A nanobody on a ParB/Sulfiredoxin domain protein, one mutation at a time

The target was a ParB/Sulfiredoxin domain-containing protein from Erysipelotrichaceae, possibly one domain of a longer chain. The binder was a nanobody, a single antibody domain that reaches its target mainly through three loops, CDR1, CDR2 and CDR3. Both chains are numbered straight through from their first residue, so the nanobody numbers follow no antibody scheme.

Target sequence: MINKKVHISKIHFTYVESEALIDSIAKRGVAIAVQVNMHDDYYECVDGNKRLTACKILSLQDKKFEMVPVMIMNDYSKAGSAFWGNTQNKH

Starting nanobody: QVQLVESGGGVVQAGGSLRLSCAASGSSVKDYPFAWYRQAPGNVRRLVAAINLDDGDPNYEDSVRGRFTISRDNAENTVSLQMNSLKPEDTAIYYCNVISIDSRTKRFSRSWGQGTQVTVSS

Modelled complex:
Amino acid sequence: MINKKVHISKIHFTYVESEALIDSIAKRGVAIAVQVNMHDDYYECVDGNKRLTACKILSLQDKKFEMVPVMIMNDYSKAGSAFWGNTQNKH
Amino acid sequence: QVQLVESGGGVVQAGGSLRLSCAASGSSVKDYPFAWYRQAPGNVRRLVAAINLDDGDPNYEDSVRGRFTISRDNAENTVSLQMNSLKPEDTAIYYCNVISIDSRTKRFSRSWGQGTQVTVSS
């Protein structure tokens, strides 16, 4: 798993609002990284639609919210799917 | 307190156009991000279009991109939504919205207008 910040325009997610979460993120930022799968051109949200929706709304006033902390669930090294698909991986 | 009044809603045939207007008082439209939301029957209110505070870049929901245009008029203190190529799916109450994050306390808040009905008949 890899943690980094990704611009929200690169993340495909479902719009789901939570007022409490918008308020919490405005005050404290995103405490728990959004879980994504990385594709060639974009990231796919696995878990975190409400956090992403909050970031989208808050970014209207403060562009720092456009950079979302993510956890990449499907990429160890940019060497890519070979590791995940290899049954002989003995690390 | 910021007060928002929407106007320009109505009944229009599919393929038609409407221009919504949001008049703001108590704040300048240049100092805050503004957005249009809509609420279709039986659904939650969702973001349709917004103007960012920092650079005024518009942002659109995918289903309206290329058909709707949000704009700001600082002289009239209004935010507008030009809606072209209207579809029955665009039928909803449209709300103007301003958001604020207090720079000191980080408190998030939003103010809403009363809404204006848009009905698109086939």

Everything reported here, structures and outcomes alike, was computed by a model; it is plausible, but nobody has tested it at the bench.

In the starting model, the nanobody sat across two helical stretches of the target and a nearby loop. From CDR3, binder Phe108 lay against target Ile22, Ile57 and Leu58, while binder Arg110 formed salt bridges with target Glu17 and Glu19. Binder Ile99 and Ile101 covered more of the greasy surface around target Ile57, Leu58 and Leu60. From CDR1, binder Pro33 met target Leu60 and Gln61. From CDR2, binder Ala50 and Asn52 touched target Leu60, binder Leu53 shared a backbone-to-backbone hydrogen bond with it, and binder Asp55 held target Lys63 in a salt bridge. Framework residues Arg46 and Leu47 leaned on target Tyr15. Each mutant below was made from the running best and compared with it.

The first mutant was p.Asn52Glu, in CDR2, where the asparagine rested on target Leu60. Predicted effect on the binder's hold on the target: neither tighter nor looser, so the start remained the running best. The new glutamate still touched Leu60 and formed a salt bridge with target Lys63, but binder Asp55 lost its own bridge to that lysine. One acid probably stood in for the other, and the newcomer also sat near target Glu66, a like charge.

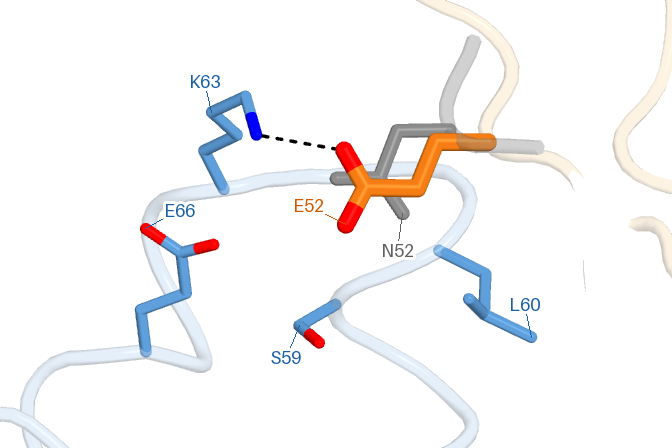
Close-up of p.Asn52Glu, with the old side chain in gray, the new one in orange and target residues Ser59, Leu60, Lys63 and Glu66 in blue. Only one of the repeated predictions is pictured each time, with dashes for its possible hydrogen bonds; the text counts only contacts that most of the models share.

Next came p.Thr105Ser, in CDR3, where the threonine made only marginal contact with target Lys27. Owing to this mutation, the complex was expected to stay as strong as before, and the running best did not change. The serine was just as marginal. Removing one small methyl group from a spot with so little contact probably had little to disturb.

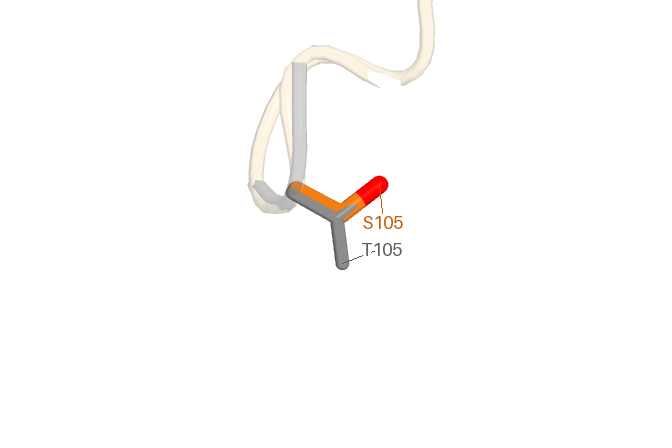
Close-up of p.Thr105Ser, with no target residue close enough to be drawn.

The next mutation was p.Lys106Trp, also in CDR3. The lysine lay along target Lys27. The tryptophan variant was predicted to bind the target worse, and it was set aside. The model could not place the new side chain reliably, so there were no contacts to explain the result; a bulky, uncharged ring may simply have suited the spot less well than a slim, charged chain.

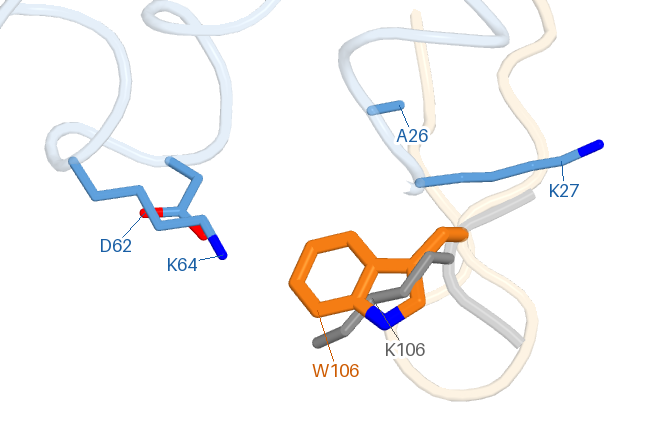
Close-up of p.Lys106Trp, with target residues Ala26, Lys27, Asp62 and Lys64.

Then came p.Arg110Lys, near the end of CDR3, at the arginine that bridged target Glu17 and Glu19. Under this variant, interaction with the target was predicted to be strongly disfavoured, and the start stayed the running best. The lysine had no dependable position in the model. It kept the positive charge, so charge alone was probably not enough to replace the arginine here.

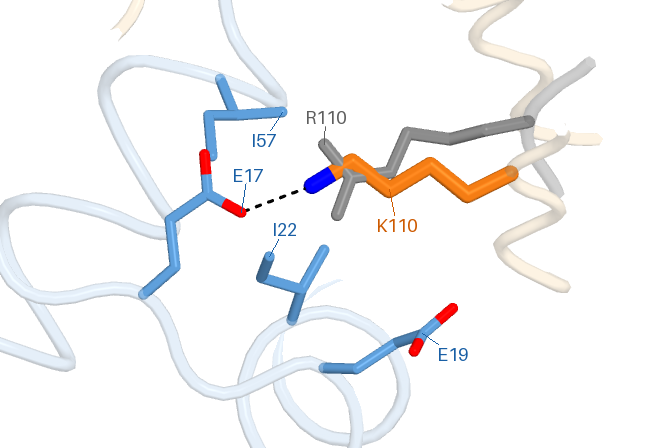
Close-up of p.Arg110Lys, with target residues Glu17, Glu19, Ile22 and Ile57.

In CDR1, the mutation was p.Pro33Arg. The proline sat against target Leu60 and Gln61. The way I see it, this was a predicted loss for binding, and the mutant was dropped. The arginine could not be placed with any certainty. A long, charged side chain was probably a poor substitute for a compact, uncharged one beside Leu60.

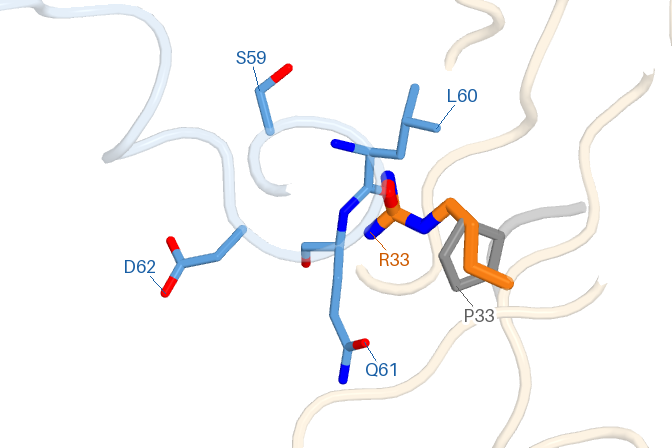
Close-up of p.Pro33Arg, with target residues Ser59, Leu60, Gln61 and Asp62.

Position 110 came up again with p.Arg110Gln, removing the arginine that paired with target Glu17 and Glu19. The binder with this mutation was predicted to bind the target far less avidly than the running best, which therefore stood. The glutamine's placement was unreliable. Being neutral, it could not form a salt bridge with either glutamate, and that is the likely reason.

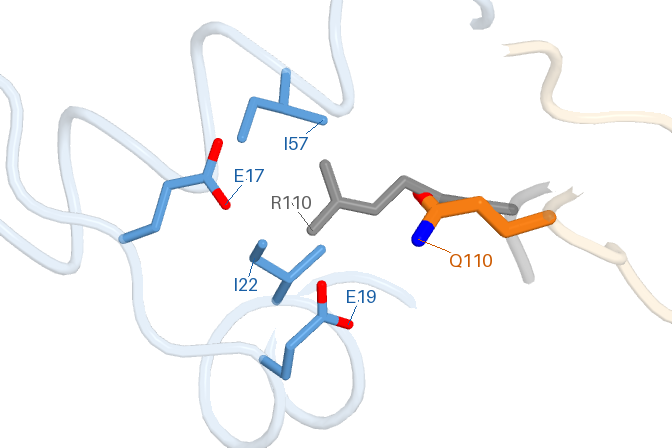
Close-up of p.Arg110Gln, the variant laid onto the earlier design's pose, with target residues Glu17, Glu19, Ile22 and Ile57.

Back in CDR2, the mutation was p.Asn52Pro, at the asparagine resting on target Leu60. Predicted effect on the binder's hold on the target: tighter. This mutant became the running best. The proline still touched Leu60, and binder Tyr37 gained a hydrogen bond to target Glu17. Yet binder Asp54 and Asp55 both let go of target Lys63, and binder Arg46 left target Tyr15. On balance, the contacts do not explain the gain.

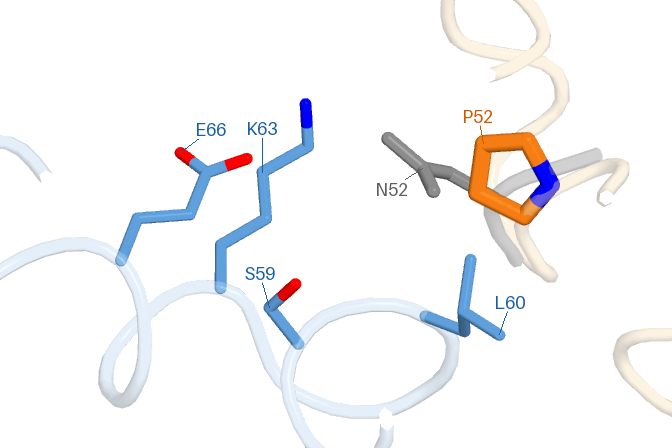
Close-up of p.Asn52Pro, with target residues Ser59, Leu60, Lys63 and Glu66.

On that new background came p.Arg110His, at the arginine still bridging target Glu17 and Glu19. Owing to this mutation, the complex was predicted to weaken greatly, and Pro52 was kept without it. The histidine had no trustworthy position. Its ring is shorter than arginine's side chain and carries a positive charge only part of the time, so it was probably a weak partner for two acids.

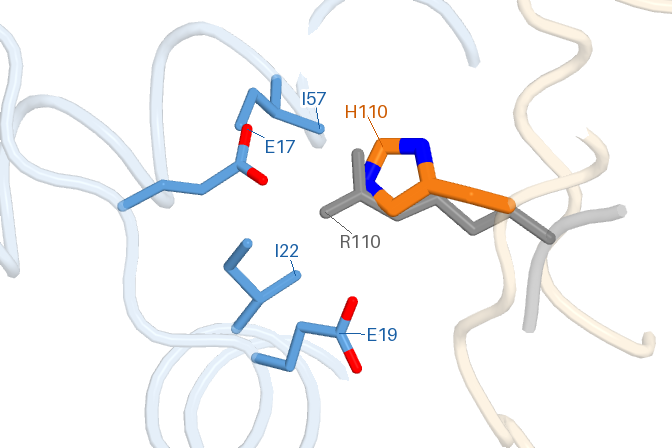
Close-up of p.Arg110His, with target residues Glu17, Glu19, Ile22 and Ile57.

The next mutant repeated p.Arg110Lys, now alongside Pro52, with the same two glutamates at stake. The variant was predicted to bind the target worse than the running best, a plain loss where the earlier trial had shown a large one. It was not kept. Again the lysine could not be placed reliably. The direction agreed on both backgrounds, though the size of the loss remained uncertain.

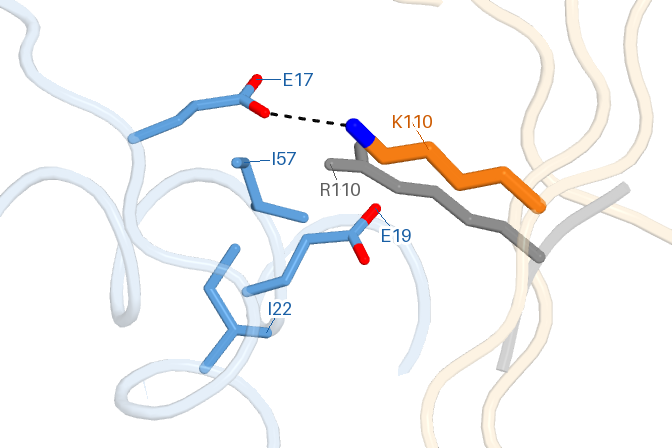
Close-up of p.Arg110Lys on the Pro52 background, with target residues Glu17, Glu19, Ile22 and Ile57.

Next was p.Ile99Gln, in CDR3. In the running best, the isoleucine only grazed target Ile57, Leu60 and Gln61. Under this variant, interaction with the target was predicted to be strongly favoured, and it became the running best. The glutamine side chain formed a hydrogen bond to the backbone of target Ile57 while lying against Leu60. Binder Arg46 and Leu47 also engaged target Tyr15, the latter through its backbone. A polar side chain that could bond to the target's backbone probably helped.

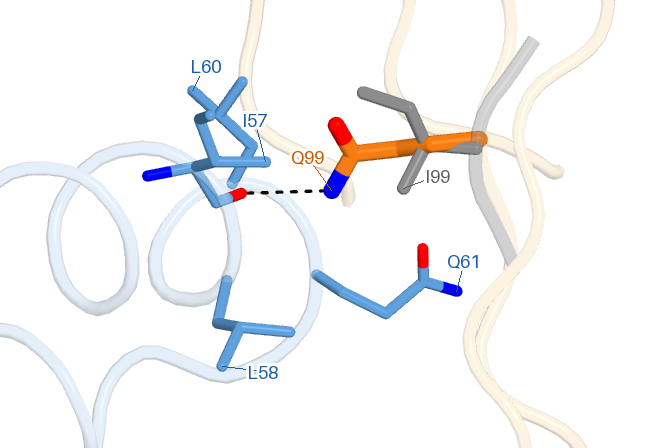
Close-up of p.Ile99Gln, with target residues Ile57, Leu58, Leu60 and Gln61.

Position 52 returned with p.Pro52Ile, at the proline touching target Leu60. The way I see it, this was a predicted loss for binding, and Pro52 stayed. The isoleucine still met Leu60, but neighbouring binder Leu53 lost its backbone hydrogen bond with that same target residue. The extra greasy bulk probably did not make up for the lost bond.

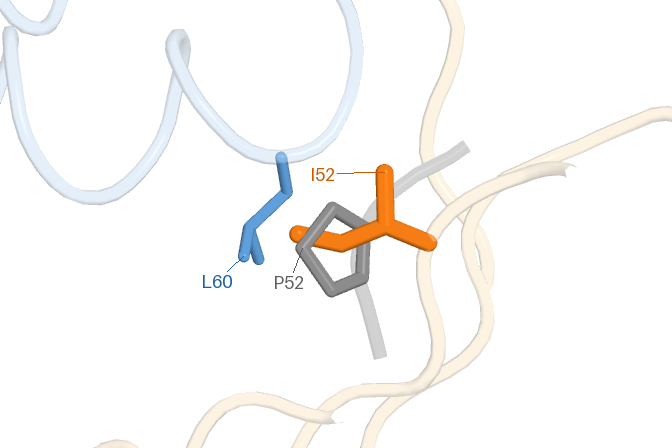
Close-up of p.Pro52Ile, with target residue Leu60.

Later in CDR2 came p.Asp57Glu, at an aspartate with no steady contact on the target. The binder with this mutation was expected to bind the target as avidly as the running best, which did not change. The glutamate found no steady contact either. The charge was the same and the side chain only slightly longer, so a flat result was unsurprising.

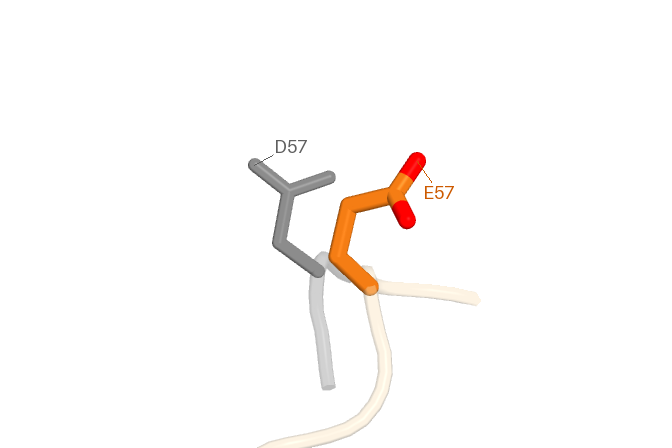
Close-up of p.Asp57Glu, with no target residue close enough to be drawn.

In CDR3, the next mutation was p.Phe108Pro. The phenylalanine lay against target Ile22, Ile57 and Leu58, and its backbone bonded to target Asp23. Predicted effect on the binder's hold on the target: much looser. The mutant was discarded. The proline had no dependable position, and it is probably too small to cover the greasy surface that the aromatic ring had filled.

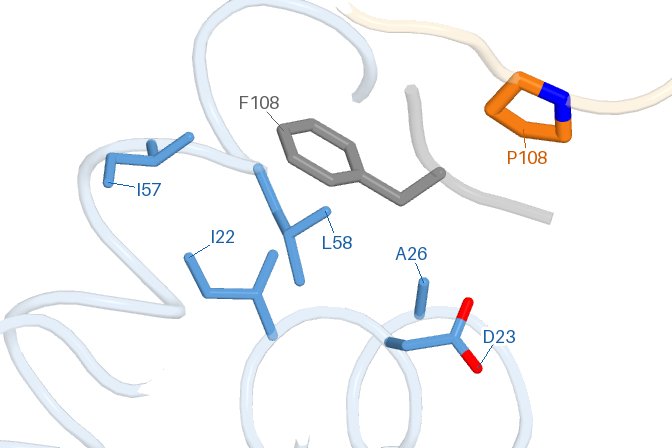
Close-up of p.Phe108Pro, the variant laid onto the earlier design's pose, with target residues Ile22, Asp23, Ala26, Ile57 and Leu58.

Then p.Gln99Glu altered the recently installed glutamine, which bonded to the backbone of target Ile57 and touched Leu60. Owing to this mutation, the complex was predicted to weaken greatly, so Gln99 stayed. The glutamate lay against target Leu60 and Gln61, with a backbone bond to Gln61, but its side chain no longer bonded to Ile57. Binder Leu47 also lost its backbone bond to target Tyr15. The added negative charge was probably unwelcome.

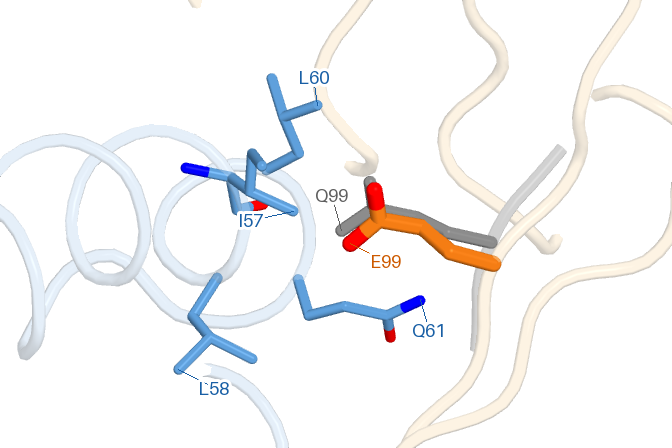
Close-up of p.Gln99Glu, with target residues Ile57, Leu58, Leu60 and Gln61.

Another mutant at position 52 was p.Pro52Leu, again at the proline on target Leu60. The variant was predicted to bind the target worse, and it was not carried forward. As with isoleucine, the leucine kept touching Leu60 while binder Leu53 lost its backbone bond there. Greater side-chain bulk is again the likely reason.

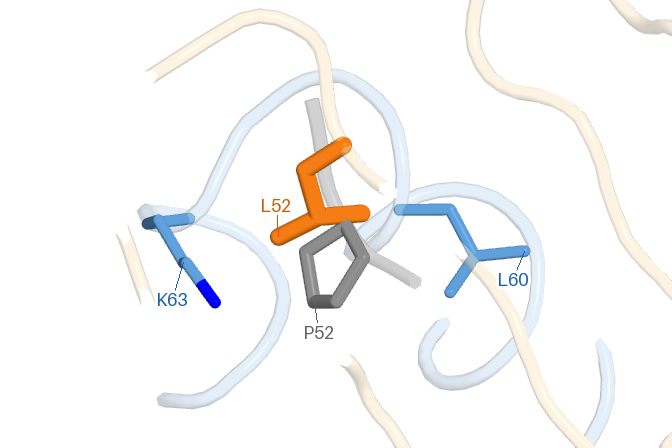
Close-up of p.Pro52Leu, with target residues Leu60 and Lys63.

Position 99 was then changed by p.Gln99Arg, putting at stake the same bond to target Ile57 and the contact with Leu60. Under this variant, interaction with the target was predicted to be strongly disfavoured, and Gln99 was retained. The arginine could not be placed reliably. Like the glutamate, it brought a full charge, which this spot probably does not suit.

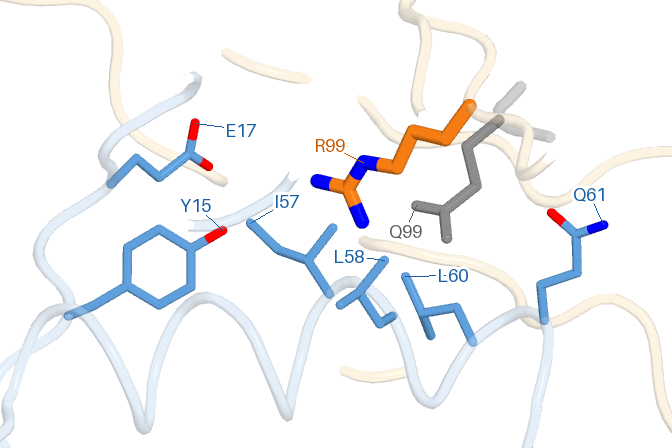
Close-up of p.Gln99Arg, with target residues Tyr15, Glu17, Ile57, Leu58, Leu60 and Gln61.

The next mutation was p.Phe108Lys, at the aromatic ring against target Ile22, Ile57 and Leu58. The way I see it, this was a large predicted loss for binding, and the phenylalanine stayed. The lysine had no settled position. A charged chain was probably a poor match for such a greasy surface.

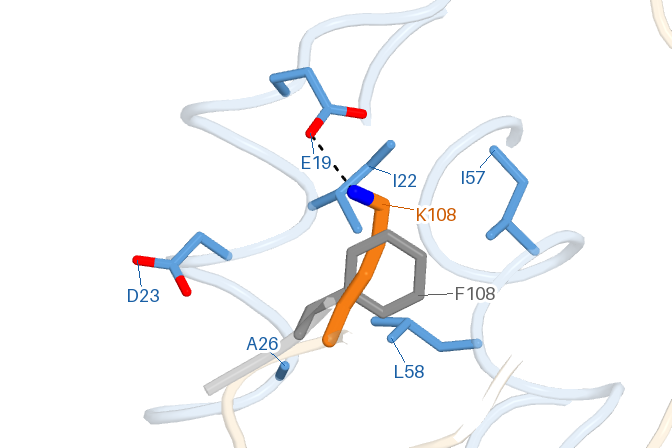
Close-up of p.Phe108Lys, with target residues Glu19, Ile22, Asp23, Ala26, Ile57 and Leu58.

Last came p.Ala50Gly, in CDR2, where the alanine touched target Leu60. The binder with this mutation was predicted to bind the target more avidly than the running best, and it took that place. The glycine, with no side chain beyond a hydrogen, only skimmed Leu60, and binder Ile101 lost its contact with target Leu58. The listed contacts shrank, so they do not explain the gain.

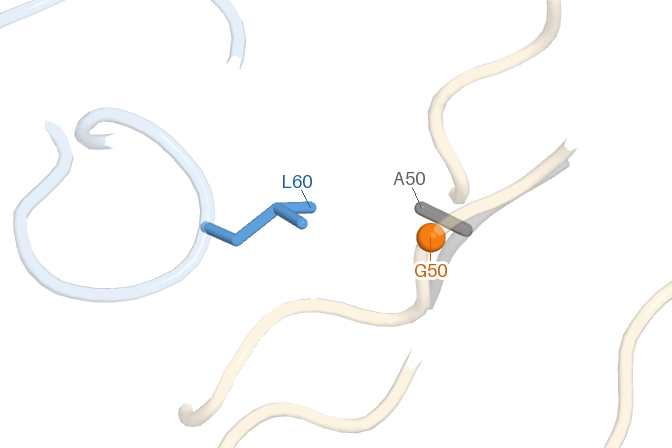
Close-up of p.Ala50Gly, with target residue Leu60.

That left the overall best design, p.Ala50Gly + p.Asn52Pro + p.Ile99Gln relative to the start, with a large predicted improvement in binding.

Final nanobody: QVQLVESGGGVVQAGGSLRLSCAASGSSVKDYPFAWYRQAPGNVRRLVAGIPLDDGDPNYEDSVRGRFTISRDNAENTVSLQMNSLKPEDTAIYYCNVQSIDSRTKRFSRSWGQGTQVTVSS

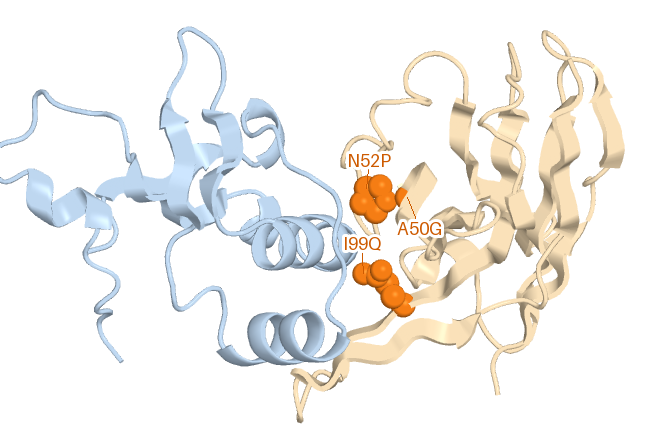
The whole final complex, with the target in pale blue, the binder in pale orange and the side chains that differ from the start as orange spheres.

So what does this target want from a binder? The predictions favour an arginine at binder position 110, facing target Glu17 and Glu19. Lysine, glutamine and histidine all lost there, so a positive charge by itself is not a safe replacement. They favour a large aromatic side chain at position 108, over target Ile22, Ile57 and Leu58; proline and lysine both cost a great deal.

At position 99, they favour a neutral, polar side chain able to bond to the backbone of target Ile57 while resting on Leu60. Glutamine did better than isoleucine, and both charged replacements, glutamate and arginine, did far worse. Around target Leu60, CDR2 seems to want compact residues: proline at 52 rather than isoleucine or leucine, and glycine at 50, though the contacts leave both gains unexplained. Binder Leu53's backbone bond to Leu60 looks worth protecting, since both bulkier residues at 52 lost it.

Proline at 33 and lysine at 106 are best kept for now, on the thinner evidence of one failed replacement each. Positions 57 and 105 tolerated close relatives of their original residues, and offered little to gain. Salt bridges to target Lys63 appear dispensable, since the design improved after losing them. Above all, the predictions advise against putting charge against the greasy patch, or giving up the arginine that answers the two glutamates.